Q: The target is a HAD family hydrolase from the Asgard group.

Target sequence: MTELDILRKGFVAFIDGLWWGLRDNTGALSMYEGYSRGFKQMGQELAESIGGKGPEKAAVITGEILNAIGLEVEVNKRDIFIKSCPIWNRILQRGLEFAFHVEEICWMPLLEGIAEKTGSIPIAESSLRLIHIEGAKVDYKKTKAKKAFDKGDITKEEYDKQIVILDKGIESMVKYGHYRFE

Starting minibinder: MRVRVLVVNDDNEITEFEGDYPENYFDIPGIPFDPDTRYLVYMDGDDIVIVTTRNPDYDFDDLGVDPDDVLFVR

Predicted starting complex, target first:
């Protein structure tokens, strides 16, 4: 295991442990504020150290930071696409989808810190968490259709048609977290 | 967005609280969740409704919520 792998796993473990430590010892609002301020400061300090101005440089800096801590990201001009995130994966493992708003208390604060130092404005277009929520709604609708079919309330033809519609909705969904600078 | 939180106790009794998501989310009784909290999230008009319980035997289907309005369940 490389030093980078140790730091990446350690960062995820720290963020995870900090959530429970803060929850046990402070209020929920203080947890959110603590994460937000920490990630914003991280963005400010790293953007200052790396240097550069403008929205394209802000996106490059963001991609470098996120990749370093273990996210799988793609940068295209002013846009950042998050394909996978080890912190989000840990949130899923813990069942914290509606408690740990990672896009609001981690990523947007980080981007705000970077934006301040690069003279740009961060914009959130989608997040892995919100994409997951949309997917969960589709999965629930498929379950409803299956129950109705099994009970004889709809025909196989009606069931198949509903599944086709739901699958087409999935095909048109945004696949990655998407942030950009202006 | 208006949020209503329905807390279901061990006797299946429901207590309702309200607030604003995400601005006042953590001030609503029953929030934040822990790993042992089961929950269902659905839309009721313009409201987000979050039903929470630590009762492992509570059946969320008893709420009669239209599955098309469900945002998340765990």

A: All structures and binding outcomes here are computed predictions, not measurements.

Q: Round 1 changes binder phenylalanine 26 and isoleucine 31 to leucine. Their contacts are unknown, since the starting design has no reliable pose. Better, worse or a tie?

A: Better in prediction, so this becomes the running best, which the next round builds on. Leu26 rests against target Trp19, Ala28 and Met31, and its backbone hydrogen-bonds to Arg23. Binder Leu31 finds no consistent partner, suggesting that 26 matters more, though neither substitution is tested alone.

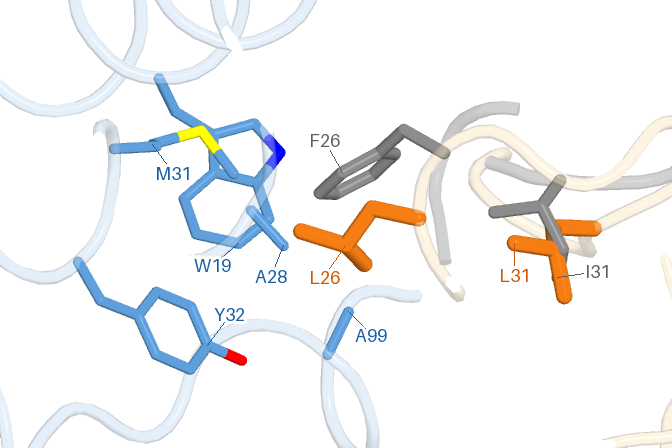
Leucines 26 and 31 near target Trp19, Ala28 and Met31, with the old binder overlaid on the new pose (old side chains gray, new orange, target blue). Dashes in these pictures mark polar contacts in a single prediction; the text counts only contacts that most of the models share.

Q: Round 2 changes that binder leucine 26 to aspartate, and aspartate 59, salt-bridged to target Lys147, to glutamate. Is binding stronger?

A: No, it is predicted to be far weaker, with no dependable pose. A charge in Leu26's largely nonpolar patch is a plausible cause.

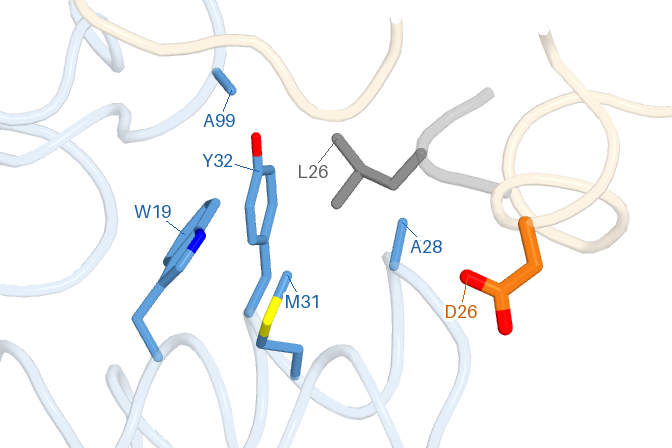
Leucine 26 to aspartate, overlaid on the earlier pose near target Trp19 and Met31.

Q: Round 3 changes binder tyrosine 39 to lysine, aspartate 59 to glutamate and phenylalanine 60 to isoleucine. The tyrosine packs against target Phe98 and bonds to its backbone, the aspartate pairs with Lys147, and the phenylalanine grazes Tyr140. Gain or loss?

A: A predicted loss, and the pose becomes uncertain. Removing the ring beside target Phe98 may contribute.

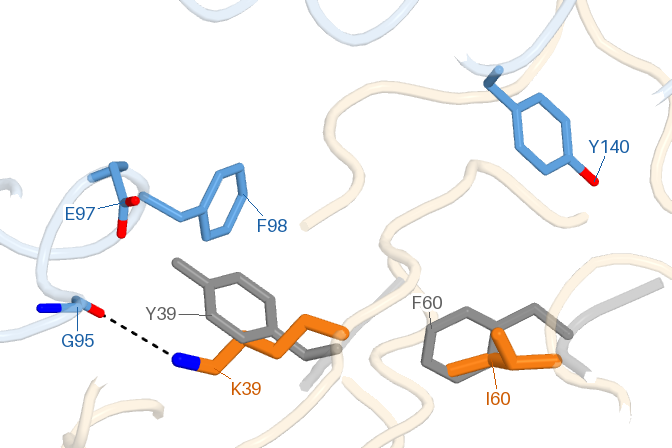
Tyrosine 39 to lysine and phenylalanine 60 to isoleucine, with target Phe98 and Tyr140.

Q: Round 4 changes binder valine 73, on the last strand against target Tyr140, to tryptophan. How does it rank?

A: Better in the model, and it is kept. Trp73 covers target Ala136, Asp139, Tyr140 and Thr143, hydrogen-bonding to Asp139 and the Ala136 backbone. Binder Pro67 also reaches target Tyr140. The broad indole probably spans helix surface that valine cannot.

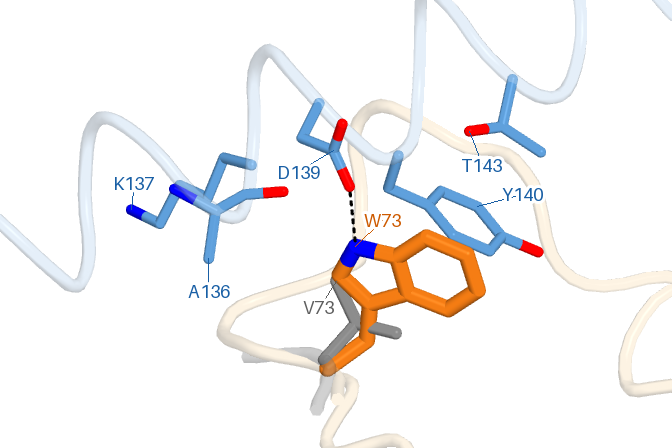
Valine 73 to tryptophan beside target Ala136, Asp139, Tyr140 and Thr143.

Q: Round 5 returns that tryptophan 73 to valine and changes binder valine 5 to glutamate, tyrosine 39 to glutamine and phenylalanine 72 to tyrosine. Val5 has no regular partner, Tyr39 now bonds to target Gly95's backbone, and Phe72 lies against target Glu97, Phe98, His132, Ile133 and Ala136. A stronger binder?

A: No, far weaker by prediction, with no settled pose. Losing the tryptophan probably hurts, and the other substitutions may add to it.

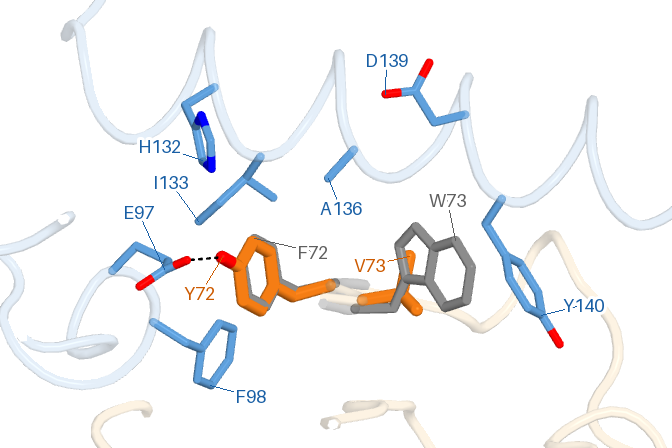
Phenylalanine 72 to tyrosine and tryptophan 73 to valine, near target Phe98, Ala136 and Tyr140.

Q: Round 6 changes binder glutamate 23 to tyrosine, asparagine 24 to aspartate, phenylalanine 33 to leucine and leucine 40 to phenylalanine. On the target, the first brushes Ala28 and Leu29, the second brushes Ala28, the third meets Arg23, Leu96 and Ala99, and the fourth Tyr140. Gain or loss?

A: A computed gain, and all four carry forward. Tyr23 lies against target Ala28, Leu29 and Tyr32, Leu33 against target Trp20 and Leu96, and Phe40 against target Tyr140; Asp24 has no lasting contact. Binder Tyr21 gains target Phe98 and His101. Added aromatic packing may explain it.

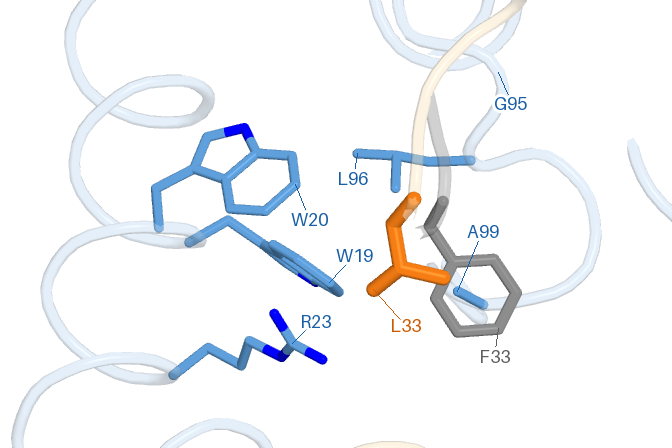
Phenylalanine 33 to leucine near target Trp20, Arg23 and Leu96.

Q: Round 7 changes binder proline 35, in a loop against target Arg94, to glutamate. Better, worse or tied?

A: A predicted tie, so it is not kept. Glu35 still touches target Arg94 and adds a hydrogen bond between their backbones, without evident benefit.

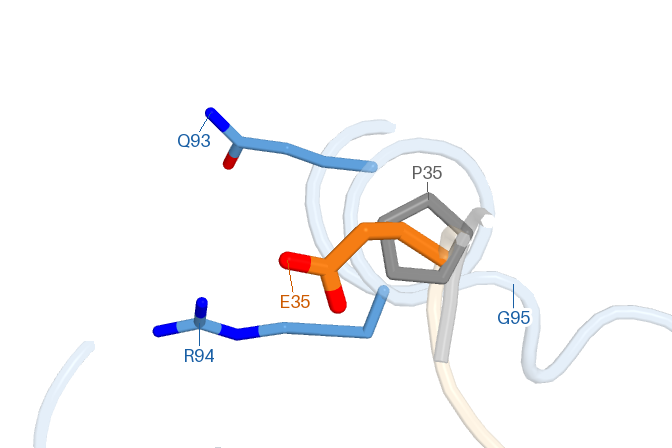
Proline 35 to glutamate beside target Arg94.

Q: Round 8 changes binder leucine 26 to asparagine and isoleucine 50 to lysine. The leucine now contacts target Arg23, Ala28, Tyr32 and Ala99, and the isoleucine Phe98. Does it bind more strongly?

A: No, predicted binding is far weaker and the placement unreliable. Both substitutions put polar groups at hydrophobic contacts, which is probably costly.

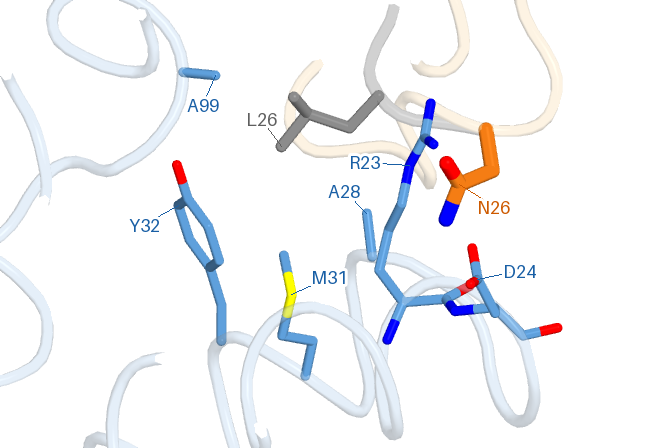
Leucine 26 to asparagine, overlaid on the earlier pose near target Ala28, Tyr32 and Ala99.

Q: Round 9 changes binder tyrosine 21 to glutamate, isoleucine 28 to valine, aspartate 34 to asparagine and aspartate 59 to glutamine. On the target, the first engages Phe98 and His101, the second skims Arg23, the third skims Arg94 and Gly95, and the fourth pairs with Lys147. Gain or loss?

A: A large predicted loss. Glu21 loses the tyrosine's contacts and Gln59 only brushes target Lys147. Binder Tyr25 picks up target Phe98 and Ala99, apparently too little to replace a ring and a salt bridge.

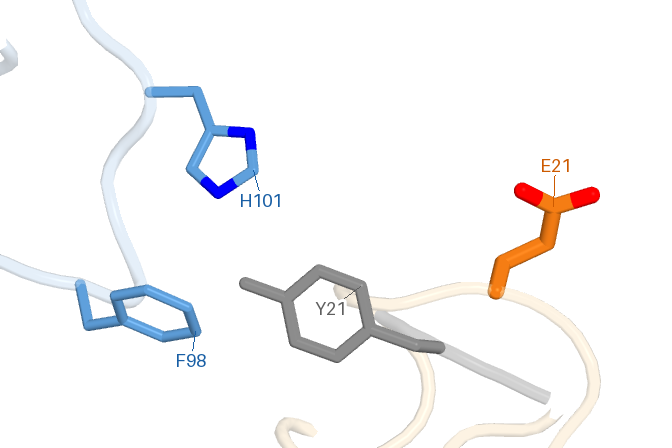
Tyrosine 21 to glutamate, with target Phe98 and His101.

Q: Round 10 changes binder aspartate 69, a loop residue without stable target contact, to lysine. Where does it rank?

A: It ties in the model and is dropped. Lys69 also lacks a partner, which probably explains why reversing the charge matters little.

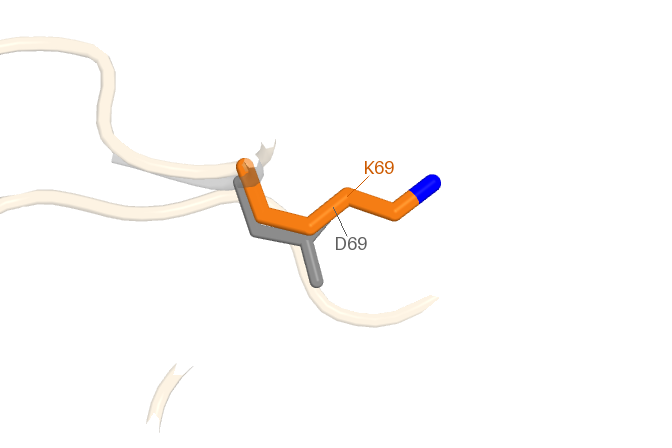
Aspartate 69 to lysine, with no target residue near enough to draw.

Q: Round 11 changes binder aspartate 59 to tryptophan, aspartate 61 to serine and tryptophan 73 to methionine. Both aspartates pair with target Lys147, Asp61 also holds target Lys144 and Tyr140, and Trp73 covers the same helix. Is it stronger?

A: No, it is modelled as far weaker, without a clear pose. Removing salt bridges and the indole together likely undermines the grip on that helix.

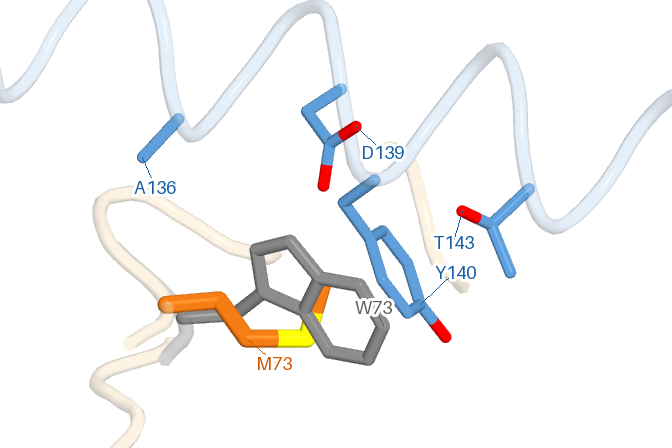
Tryptophan 73 to methionine, overlaid on the earlier pose near target Asp139 and Tyr140.

Q: Round 12 changes binder leucine 26 to phenylalanine, leucine 31 to arginine, aspartate 34 to valine and proline 67 to glutamine. On the target, these respectively occupy the Ala28 patch, graze Arg23, graze Arg94 and Gly95, and lean on Tyr140 and Lys144. Better, worse or level?

A: Far worse in prediction, with no trustworthy contacts to read. The starting design also has Phe26 and an uncertain pose, hinting that leucine fits better.

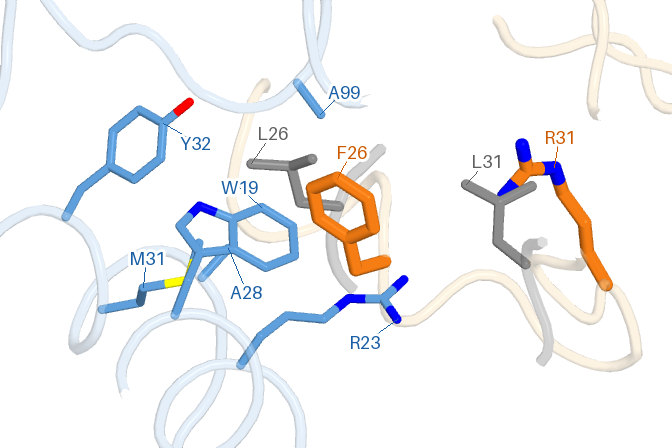
Leucine 26 to phenylalanine and leucine 31 to arginine, overlaid on the earlier pose near target Arg23 and Ala28.

Q: Round 13 changes binder aspartate 27 to asparagine, isoleucine 28 to leucine, leucine 33 to arginine and aspartate 34 to serine. In order, they meet target Gly27 and Ala28, brush Arg23, meet Trp20 and Leu96, and brush Arg94 and Gly95. Any stronger?

A: No, it is expected to be weaker. Asn27 retains a hydrogen bond to target Ala28, but Arg33 loses target Leu96 and approaches target Arg23. That repulsion may outweigh new backbone bonds from binder Leu28 and Ser34.

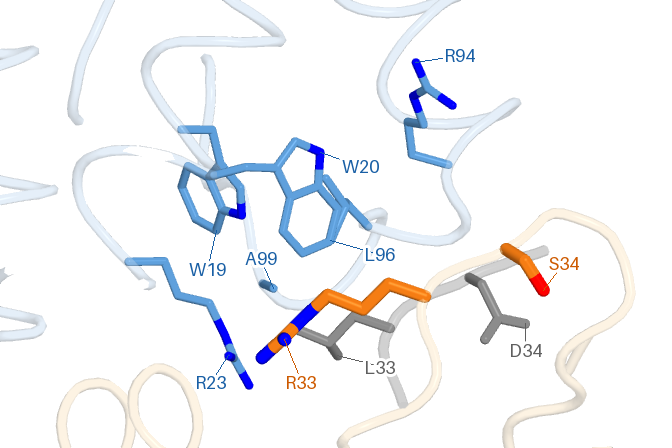
Leucine 33 to arginine and aspartate 34 to serine, near target Trp20, Arg23 and Arg94.

Q: Round 14 returns binder phenylalanine 40, against target Tyr140, to leucine. Gain or loss?

A: A predicted wash, so Phe40 stays. Leucine touches the same ring, suggesting that round 6 owes its gain to other substitutions.

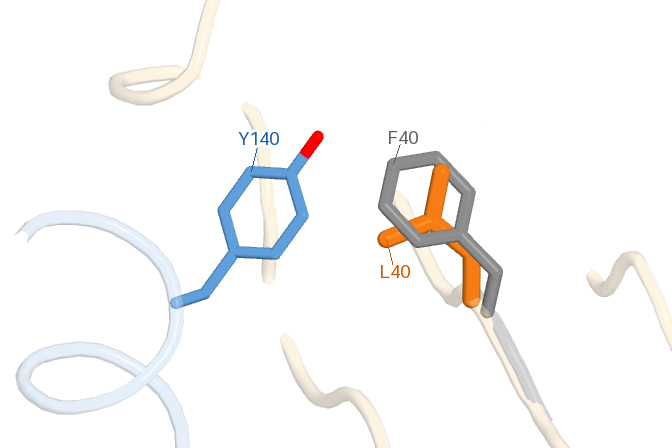
Phenylalanine 40 to leucine beside target Tyr140.

Q: Round 15 changes binder aspartate 59 to tryptophan, valine 70 to tyrosine and arginine 74 to glycine. The aspartate pairs with target Lys147, the valine touches Tyr140, and the arginine pairs with Glu97 and bonds to Gly95's backbone. How does it compare?

A: Far worse in the model, with an unresolved pose. The removed salt bridges are plausible causes, as is crowding from the larger rings.

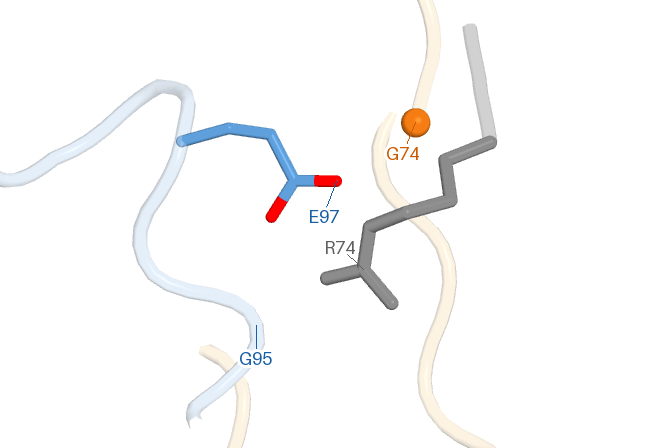
Arginine 74 to glycine, overlaid on the earlier pose near target Gly95 and Glu97.

Q: Round 16 changes binder proline 35 to glutamate, threonine 37 to serine and tyrosine 39 to glutamine. Only the proline currently has a consistent partner, target Arg94. Is this stronger?

A: Yes, it is predicted stronger and becomes the running best. Glu35 makes both a backbone hydrogen bond and a salt bridge with target Arg94, Gln39 bonds to target Gly95's backbone, and Ser37 stays unengaged. Since Glu35 alone ties, the benefit seems to require at least one of its companions.

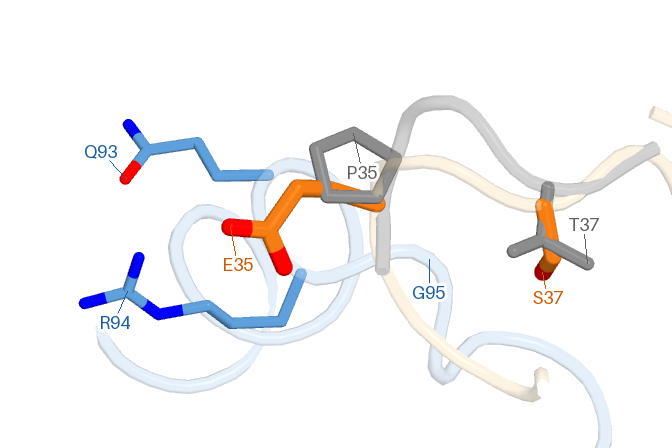
Proline 35 to glutamate and threonine 37 to serine, near target Arg94 and Gly95.

Q: Round 17 changes binder aspartate 27 to tyrosine. The aspartate touches target Gly27 and Ala28, hydrogen-bonding to the latter's backbone. Gain or loss?

A: A computed loss. Tyr27 meets target Thr26 and Gly27 without that bond, and binder Tyr23 loses packing against target His101 and Ile105. A small hydrogen-bond acceptor probably suits this spot better.

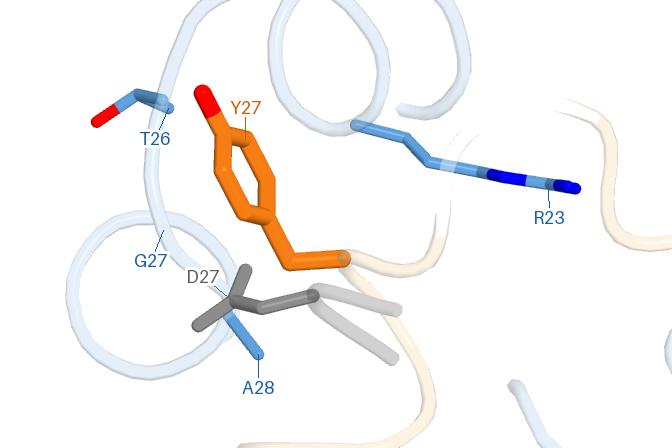
Aspartate 27 to tyrosine near target Thr26, Gly27 and Ala28.

Q: Which design is best overall?

A: The round 16 design, which also carries the substitutions from rounds 1, 4 and 6. It is predicted to bind far better than the start, with a well-defined interface.

Final sequence: MRVRVLVVNDDNEITEFEGDYPYDYLDIPGLPLDEDSRQFVYMDGDDIVIVTTRNPDYDFDDLGVDPDDVLFWR

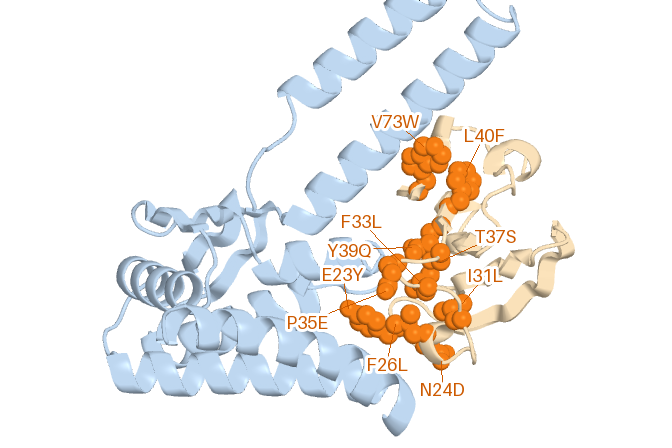
The final complex, with the target pale blue, the binder pale orange and side chains that differ from the start as orange spheres.

Q: What does this target want from a binder?

A: Along the target's Tyr140 helix, the predictions favor tryptophan at binder position 73, with aspartates at 59 and 61 facing the lysines. Around target Phe98, they favor hydrophobic side chains such as binder Tyr21, Ile50 and Phe72, with binder Glu35, Gln39 and Arg74 supplying polar bonds nearby. Near target Ala28 and Tyr32, they favor binder Tyr23, Leu26 and Asp27.

They disfavor polar groups at hydrophobic contacts, positive charge near target Arg23, a bulky ring at binder 27 and the removal of salt bridges. The preferences at binder 73 and 27 rest on single substitutions; the others are inferred from contacts and combined changes.